# Exploring a minibinder's interface with LpqN

The target is the Burkholderiales lipoprotein LpqN, or possibly one domain of it, and the binder has 69 residues. All structures and binding effects here are computed; none is measured.

Target sequence: MFRTALASMAFALCLPVLAEELRVPLPGRDDLVIDLPAPWRAQVRRPHAELPPSVAISGPDAKALQMLITPIWPVGSAPKAPTADELRALVQAGAARARPKAVESELPLQELGAPGKTGYYFSATDRAPEPDGYKHLTQGVLGMNELRVTFTVLVNGAPQEPTAQALELLRSLRRAPATKAP

Starting binder: SKEKKILKFLRNSIMGQSGRAFGKWRKIDLDEIEKRVKEIIERLEEKEDEIENYDDFLEVLEEVIEEME

The two are predicted to dock like this:
């Protein structure tokens, strides 16, 4: 009896959000919400009042990991979720631009998905990194609702863990109604 | 105005908003991105006579980006 009740209470207590919530207002739309790991930092910038915001994210060491996230939606008629073909075409164009500088002879698309999200990305290794640059590039687009969330992940050092962390952040993106600040 | 037309096209251009900083291994700097966006808008406005429709816009945008690199 006690063991069953205790397990139920422990399960409920294990659900609180442990990451810092970053809300990115999107004009006329629900917010984009980013669950940011505690040591990571973020800045949000609209480069022009009429353009979508971008979110720059740094890991604990910005020289080891940076990300850029830009949520884009079509303006005009009723917005629709992007198709898988549209998302793949966007990422293939990015891969083509990266390929001349990459060590890899081919940059195959990989899937990035989660409930309600469909995405694609490629990863490339710079054959000749600049001194203030990054050796590893991961770039892609994630479809969620009407948004095409473009992303760039830049990594120095061993890439697997930082890239996996960045992709998990992207998988955890969500939408929430805008709220007024207190 | 010239800026309103250009901004309308740029808002609908995923390549225009995602591709400039993202196709490269460059350090991410929001101040530089903002400066680059403003410069792109200015150069597009200077070339407005070459832009009648969205296909023209995409061609001119590619030219502007190449000039800035």
């Amino acid at each position: 009896m006690f063991r069953t009740a205790l397990a139920s209470m422990a399960f409920a207590l294990c659900l609180p959000v442990l990451a810092e919530e970053l809300r990115v207002p999107l004009p006329g739309r629900d917010d984009l919400v980013i669950d940011l790991p505690a040591p990571w930092r973020a800045q949000v910038r609209r480069p022009h009042a009429e353009l979508p915001p971008s979110v720059a994210i740094s890991g604990p060491d910005a020289k080891a990991l940076q990300m850029l996230i830009t949520p884009i939606w079509p303006v005009g008629s009723a917005p629709k979720a992007p198709t898988a073909d549209e998302l793949r075409a966007l990422v293939q164009a990015g891969a083509a631009r990266a390929r001349p500088k990459a060590v890899e002879s081919e940059l195959p698309l990989q899937e990035l998905g989660a409930p309600g999200k469909t995405g694609y990305y490629f990863s490339a290794t710079d054959r000749a990194p600049e001194p203030d640059g990054y050796k590893h590039l991961t770039q892609g687009v994630l479809g969620m609702n009407e948004l095409r969330v473009t992303f760039t992940v830049l990594v120095n050092g061993a890439p697997q863990e930082p890239t996996a962390q960045a992709l998990e952040l992207l998988r955890s993106l969500r939408r929430a109604p805008a709220t007024k600040a207190p | 105005s010239k800026e309103k037309k250009i901004l309308k096209f740029l808002r609908n251009s995923i390549m225009g908003q995602s591709g400039r900083a993202f196709g490269k291994w460059r350090k991410i700097d929001l101040d530089e991105i903002e400066k680059r966006v403003k410069e792109i808008i200015e150069r597009l406005e200077e070339k407005e006579d070459e832009i009648e429709n969205y296909d023209d816009f995409l061609e001119v945008l590619e030219e502007v980006i190449e000039e800035m690199e």

The binder's first helix runs from the target's His48–Pro52 loop across its strands. In the binder loop that follows, Trp25 lies among target residues including Lys101, Ala124 and Leu137, while Ile28 meets Gln66 and Leu68. The second helix brings Asp31 and Glu34 up to the target's Arg45.

Each mutant is compared with the parent sequence, the best design so far. Mutated residues always belong to the binder, and the partners named for them belong to the target.

## Mutant 1

Glutamine goes in place of Arg26, alanine in place of Glu34 and arginine in place of Lys38. Arg26 grazes Leu154 and Lys38 grazes Pro47, while Glu34 rests on Pro47 and forms a salt bridge with Arg45.

This mutant is expected to be a much weaker binder, with no reliable placement on the target. Losing the salt bridge is a plausible cause, though the mutations cannot be separated.

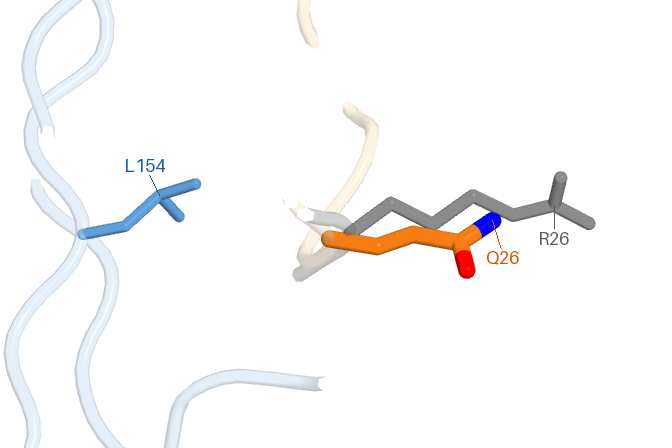
Glutamine in place of Arg26 near Leu154, with the old side chain gray, the new one orange and target residues blue. Here and below, any dashes link polar atoms that lie close in one sampled model; only those that persist from model to model count as bonds in the text.

## Mutant 2

Here we have proline in place of Phe22, which contacts Gln139, and leucine in place of Ile28, which lies against Gln66, Met67, Leu68 and Leu154.

Much weaker binding is expected, and the modelled position is uncertain. Proline may distort the first helix, or leucine's different branching may fit the strands poorly.

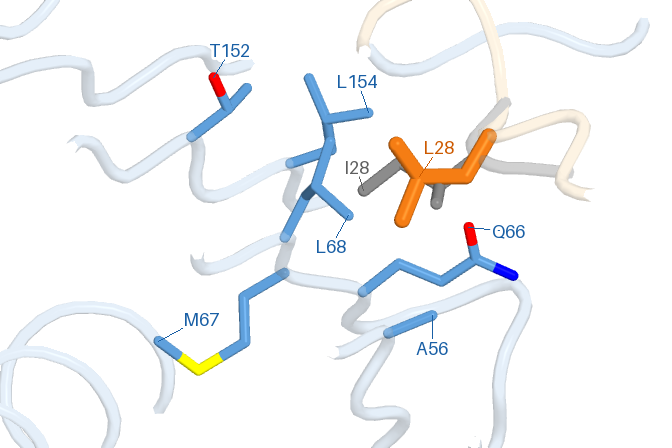
Leucine in place of Ile28, with the target's Gln66, Met67, Leu68 and Leu154.

## Mutant 3

This mutant has glutamine in place of Gly19 and aspartate in place of Glu69. Neither original residue makes a lasting contact.

It is expected to be a stronger binder and becomes the parent sequence. Gln19 hydrogen-bonds to Thr150, Thr152 and the backbone of Leu68, and the binder's Arg11 gains a bond to the backbone of Trp73. Asp69 stays out of the interface, so the likelier contributor is glutamine, whose amide can both donate and accept hydrogen bonds along the strands.

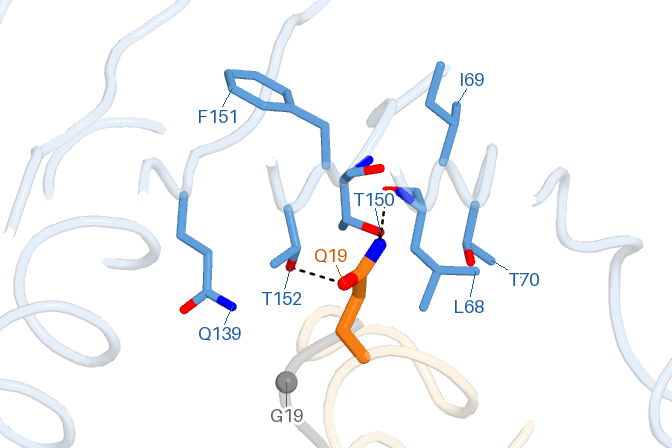
Glutamine in place of Gly19 near Leu68, Thr150 and Thr152, with the old binder laid onto the new pose.

## Mutant 4

The mutations are asparagine in place of Arg26, which skims the loop around Glu130 and Asp132, and tryptophan in place of Glu62, which forms a salt bridge with Arg97.

The result is expected to be a weaker binder. Asn26 only brushes Leu154, and Trp62 finds no stable partner. Both mutations remove a charge near an opposite one on the target, which may explain the decline.

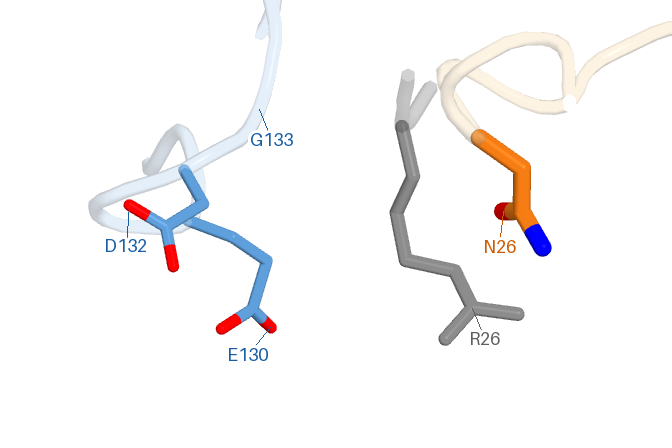
Asparagine in place of Arg26, with the target's Glu130, Asp132 and Gly133.

## Mutant 5

Next come glutamate in place of Arg11, arginine in place of Lys24 and isoleucine in place of Val37. Arg11 lies along Leu51, Pro52 and Val75 and bonds to Trp73's backbone. Lys24 grazes Glu130, and Val37 touches Pro47.

A far weaker binder is expected, and no dependable pose emerges. The charge reversal is the main suspect: glutamate cannot donate a hydrogen bond to a backbone carbonyl, and may repel the target's Glu50.

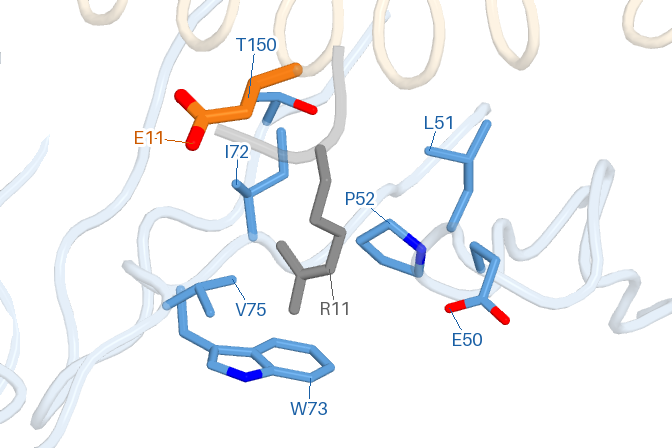
Glutamate in place of Arg11 near Glu50, Pro52 and Trp73, with the mutant laid onto the earlier pose.

## Mutant 6

The second helix receives methionine in place of Leu30, which sits against Gln43, Arg45 and Ala56, and tryptophan in place of Ile33, which touches Leu68.

This pair is expected to make a weaker binder. Met30 additionally reaches Ser54 and Leu68, Trp33 lies on Pro47 and Ser54, and the binder's Ile41 loses the target's His48. The extra bulk may nudge the helix out of position.

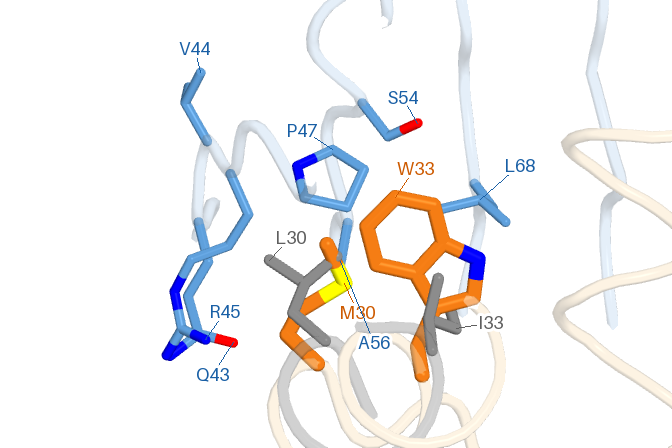
Methionine in place of Leu30 and tryptophan in place of Ile33, near Arg45, Pro47, Ser54 and Leu68.

## Mutant 7

Histidine goes in place of Arg11, the partner of Trp73 and its surroundings, and leucine in place of Gly16, which has no consistent contact.

Binding is expected to be about the same, so the parent sequence stays. His11 bonds to the backbones of Glu50 and Trp73 and still covers Pro52 and Val75, apparently doing arginine's job. Leu16 gains no steady partner.

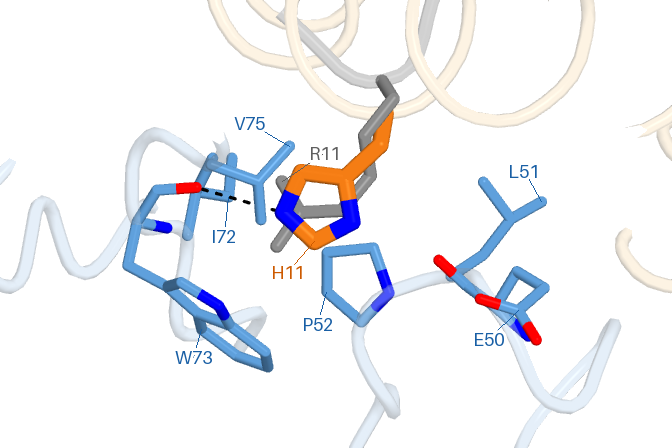
Histidine in place of Arg11, with the target's Glu50, Pro52, Trp73 and Val75.

## Mutant 8

This mutant carries lysine in place of Arg20, which lies against the like-charged Arg97, and methionine in place of Arg26, at the edge of the Glu130–Tyr134 loop.

It is expected to be a much weaker binder, without a trustworthy pose. The old contacts hardly explain so large a drop. Every mutant lacking Arg26 has fared worse, hinting that its charge matters, but each has other mutations too.

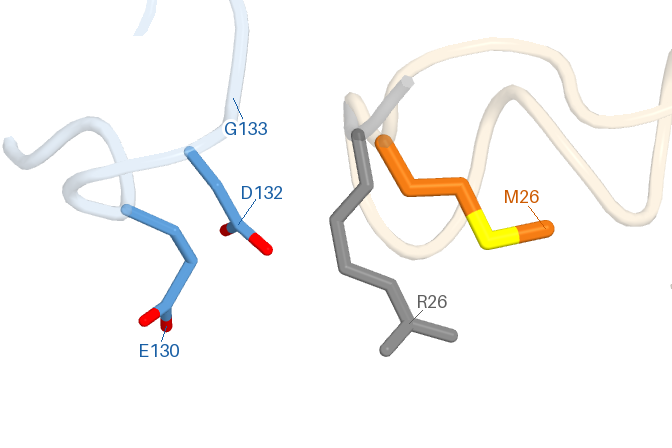
Methionine in place of Arg26, beside the target's Glu130, Asp132 and Gly133.

## Mutant 9

Now we have tryptophan in place of Ile14, asparagine in place of Trp25 and methionine in place of Glu34. Ile14 touches Leu90 and Arg148, Trp25 spreads from Lys101 to Leu137, and Glu34 pairs with Arg45.

The expectation is a far weaker binder, with no convincing placement. Crowding at position 14, the lost ring and the lost salt bridge could each contribute.

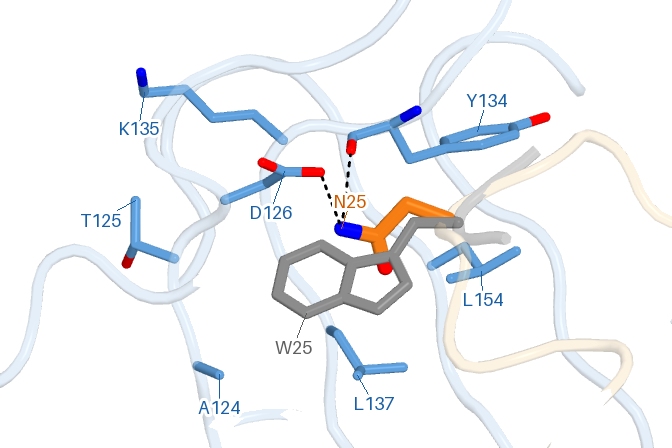
Asparagine in place of Trp25, among the target's Ala124, Asp126, Tyr134 and Leu137.

## Mutant 10

Isoleucine goes in place of Gly16, which lacks a regular partner, and methionine in place of Leu30, beside Gln43, Arg45 and Ala56.

This too is expected to be a much weaker binder. Met30 adds Ser54 and Ile16 makes no lasting contact, while the first helix loses contacts with the target's Leu51 and its bond to Trp73. Since leucine at 16 was tolerated, isoleucine's branching near the backbone may strain the helix, though Met30 could share the blame.

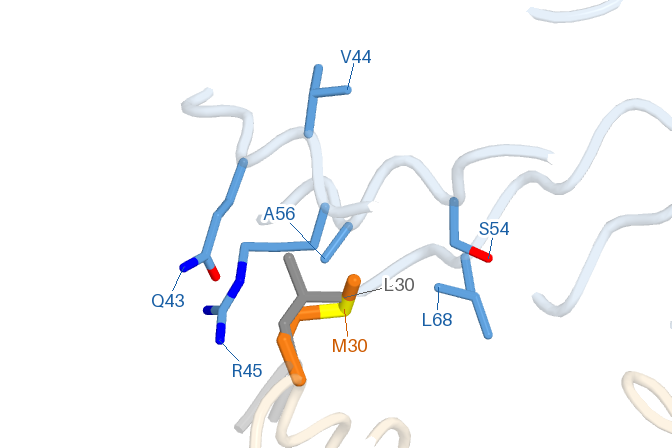
Methionine in place of Leu30, with the target's Gln43, Arg45, Ser54 and Ala56.

## Mutant 11

The mutations are alanine in place of Glu3, which hydrogen-bonds to His48, and phenylalanine in place of Leu30, on the patch around Ala56.

Together they are expected to give a much weaker binder. Ala3 loses His48, and the binder's Arg11 loses its bond to Trp73. Phe30 extends to Ser54, Val55 and Leu68, but touching more residues need not mean fitting better.

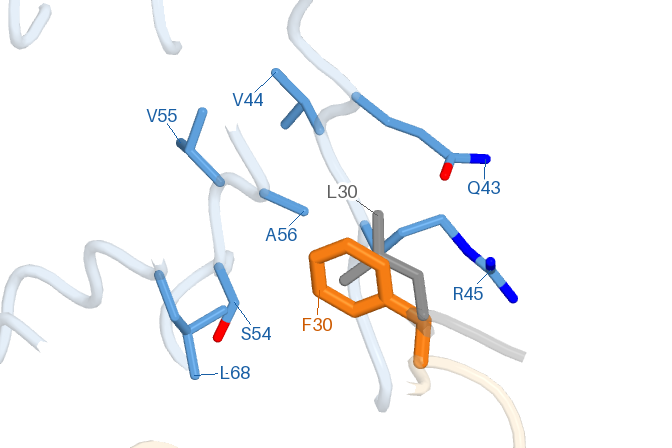
Phenylalanine in place of Leu30, near Arg45, Ser54, Val55, Ala56 and Leu68.

## Mutant 12

The first helix takes histidine in place of Arg11, glycine in place of Met15 and asparagine in place of Ser18. Arg11 bonds to Trp73's backbone, Met15 grazes Arg97, and Ser18 hydrogen-bonds to Ser54.

This mutant is expected to be a stronger binder, and all three mutations enter the parent sequence. His11 keeps the Trp73 bond, while Asn18 bonds to both Ser54 and Thr70 and touches Leu68. The binder's Gln19 also gains the target's Gln139. Histidine brought no gain alongside Leu16, so the benefit may come from asparagine's reach or the room glycine leaves near Ile72.

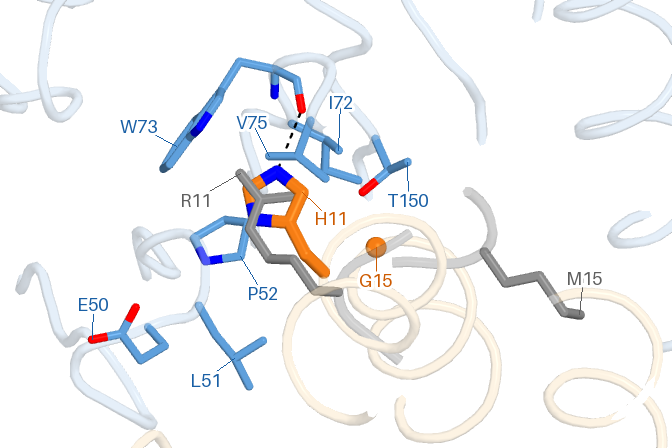
Histidine in place of Arg11 and glycine in place of Met15, near Pro52, Ile72, Trp73 and Thr150.

## Mutant 13

Here isoleucine goes in place of Arg20, which touches Arg97. Isoleucine also goes in place of Leu30, and aspartate in place of Glu34, both neighbors of Arg45.

Much weaker binding is expected. Ile20 only skims Leu51, Ile30 loses Gln43 and Ala56, and Asp34 keeps the salt bridge but leaves Pro47. The binder's Asn18 loses Ser54 as well. Shape and reach appear to matter even when charge is conserved.

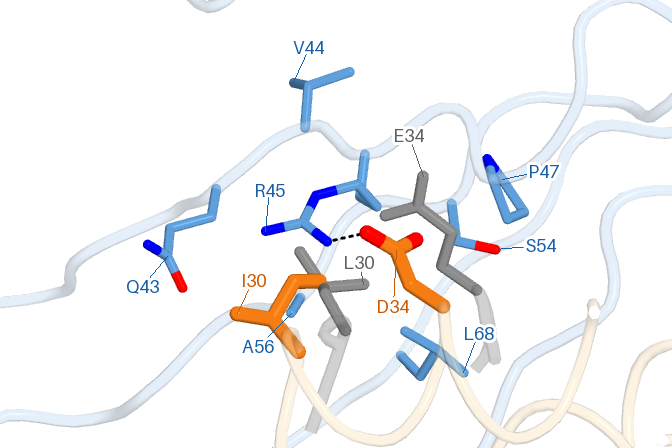
Isoleucine in place of Leu30 and aspartate in place of Glu34, with Gln43, Arg45, Pro47 and Ala56.

## Mutant 14

The loop receives methionine in place of Trp25, which spans Ala98, Lys101 and the strands around Ala124 and Leu137, and arginine in place of Lys27, which brushes Gln66 and Tyr134.

A weaker binder is expected. Met25 retains Ala124, Asp126, Leu137 and the backbone bond to Tyr134, but loses Ala98 and Lys101. Arg27 remains peripheral. Either mutation could be responsible.

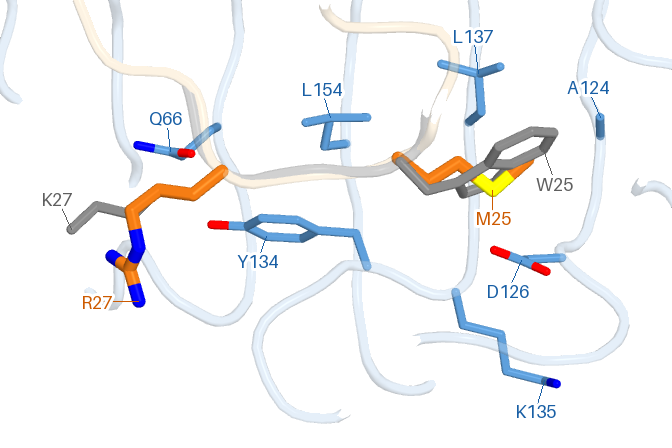
Methionine in place of Trp25 and arginine in place of Lys27, near Gln66, Ala124, Tyr134 and Leu137.

## Mutant 15

This mutant has aspartate in place of Asn12, whose backbone bonds to Arg148, and tyrosine in place of Phe22, which rests on Leu68 and Thr152.

It is expected to be a stronger binder and takes over as the parent sequence. Asp12 only grazes its neighbors and Tyr22 keeps just Leu68, so local contacts do not explain the gain. Aspartate may be attracted to Arg148, and the binder's Trp25 now adds Ala102, Thr125 and a bond to Ala124's backbone.

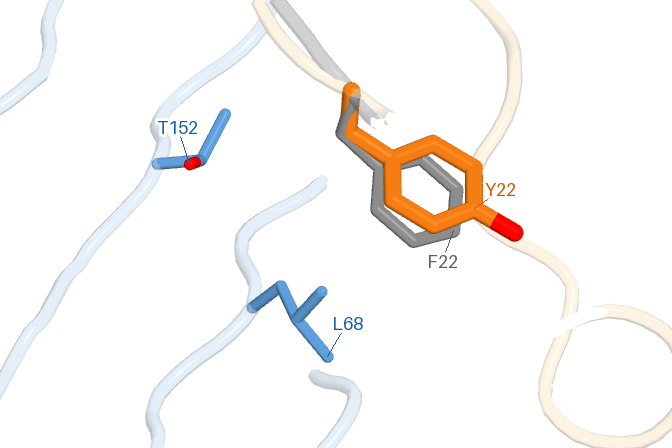
Tyrosine in place of Phe22, with the target's Leu68 and Thr152.

## Mutant 16

Methionine goes in place of Ile14, which touches Pro52, and glycine in place of Trp25, with its broad contact from Ala98 to Leu137.

Binding is expected to be essentially unchanged, and the parent sequence is kept. Met14 adds Leu51, while Gly25 retains only the backbone bond to Tyr134. Either the ring matters less than its contacts suggest, or Met14 or glycine's flexibility compensates. Lost bulk alone therefore cannot explain the earlier results at position 25.

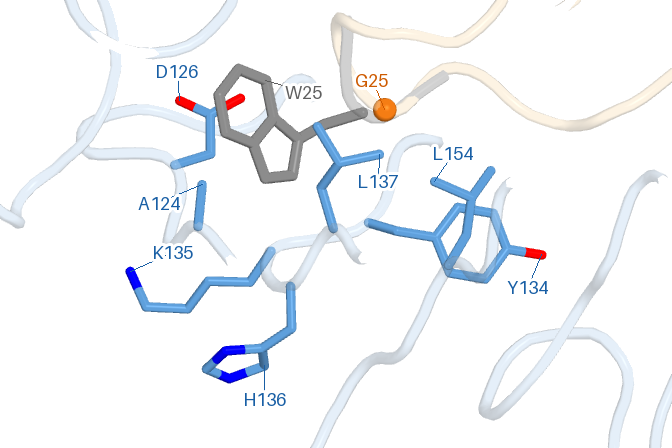
Glycine in place of Trp25, with the target's Ala124, Asp126, Tyr134 and Leu137.

## What LpqN wants from a binder

The best design is mutant 15, which includes the mutations of mutants 3 and 12. It is expected to be a much stronger binder than the start, and its interface is modelled with confidence.

Final binder: SKEKKILKFLHDSIGGQNQRAYGKWRKIDLDEIEKRVKEIIERLEEKEDEIENYDDFLEVLEEVIEEMD

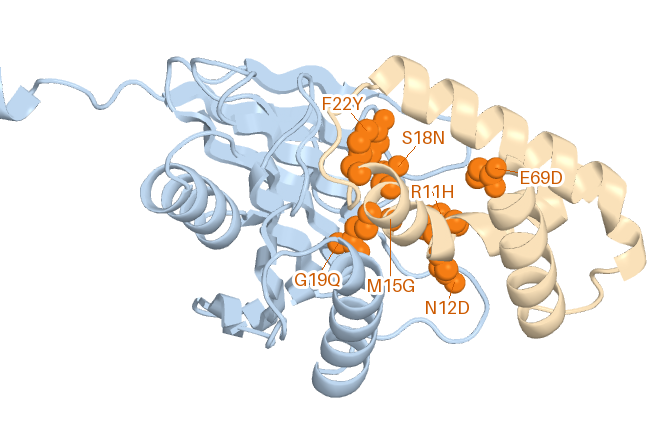
The final complex, with the target pale blue, the binder pale orange and side chains that differ from the start as orange spheres.

The predictions favor amides at binder positions 18 and 19, hydrogen-bonding to the target's strands around Ser54, Thr70 and Phe151. Position 11 suits a donor for Trp73's backbone, either histidine or arginine. Glycine at 15, aspartate at 12 and tyrosine at 22 belong to improved designs, although none was tested alone.

Further along the binder, the predictions favor keeping Ile28 and Ile33 against the target's Leu68, Leu30 against Ala56, and Glu34 paired with Arg45. Trp25 covers a wide surface, yet glycine is tolerated there alongside Met14, with the backbone bond to Tyr134 intact.

On evidence that always involves combined mutations, the predictions argue against glutamate at 11, proline at 22, bulkier or differently branched residues at 30, and replacing Arg20, Arg26 or Glu34. They reward well-placed hydrogen bonds more consistently than added bulk.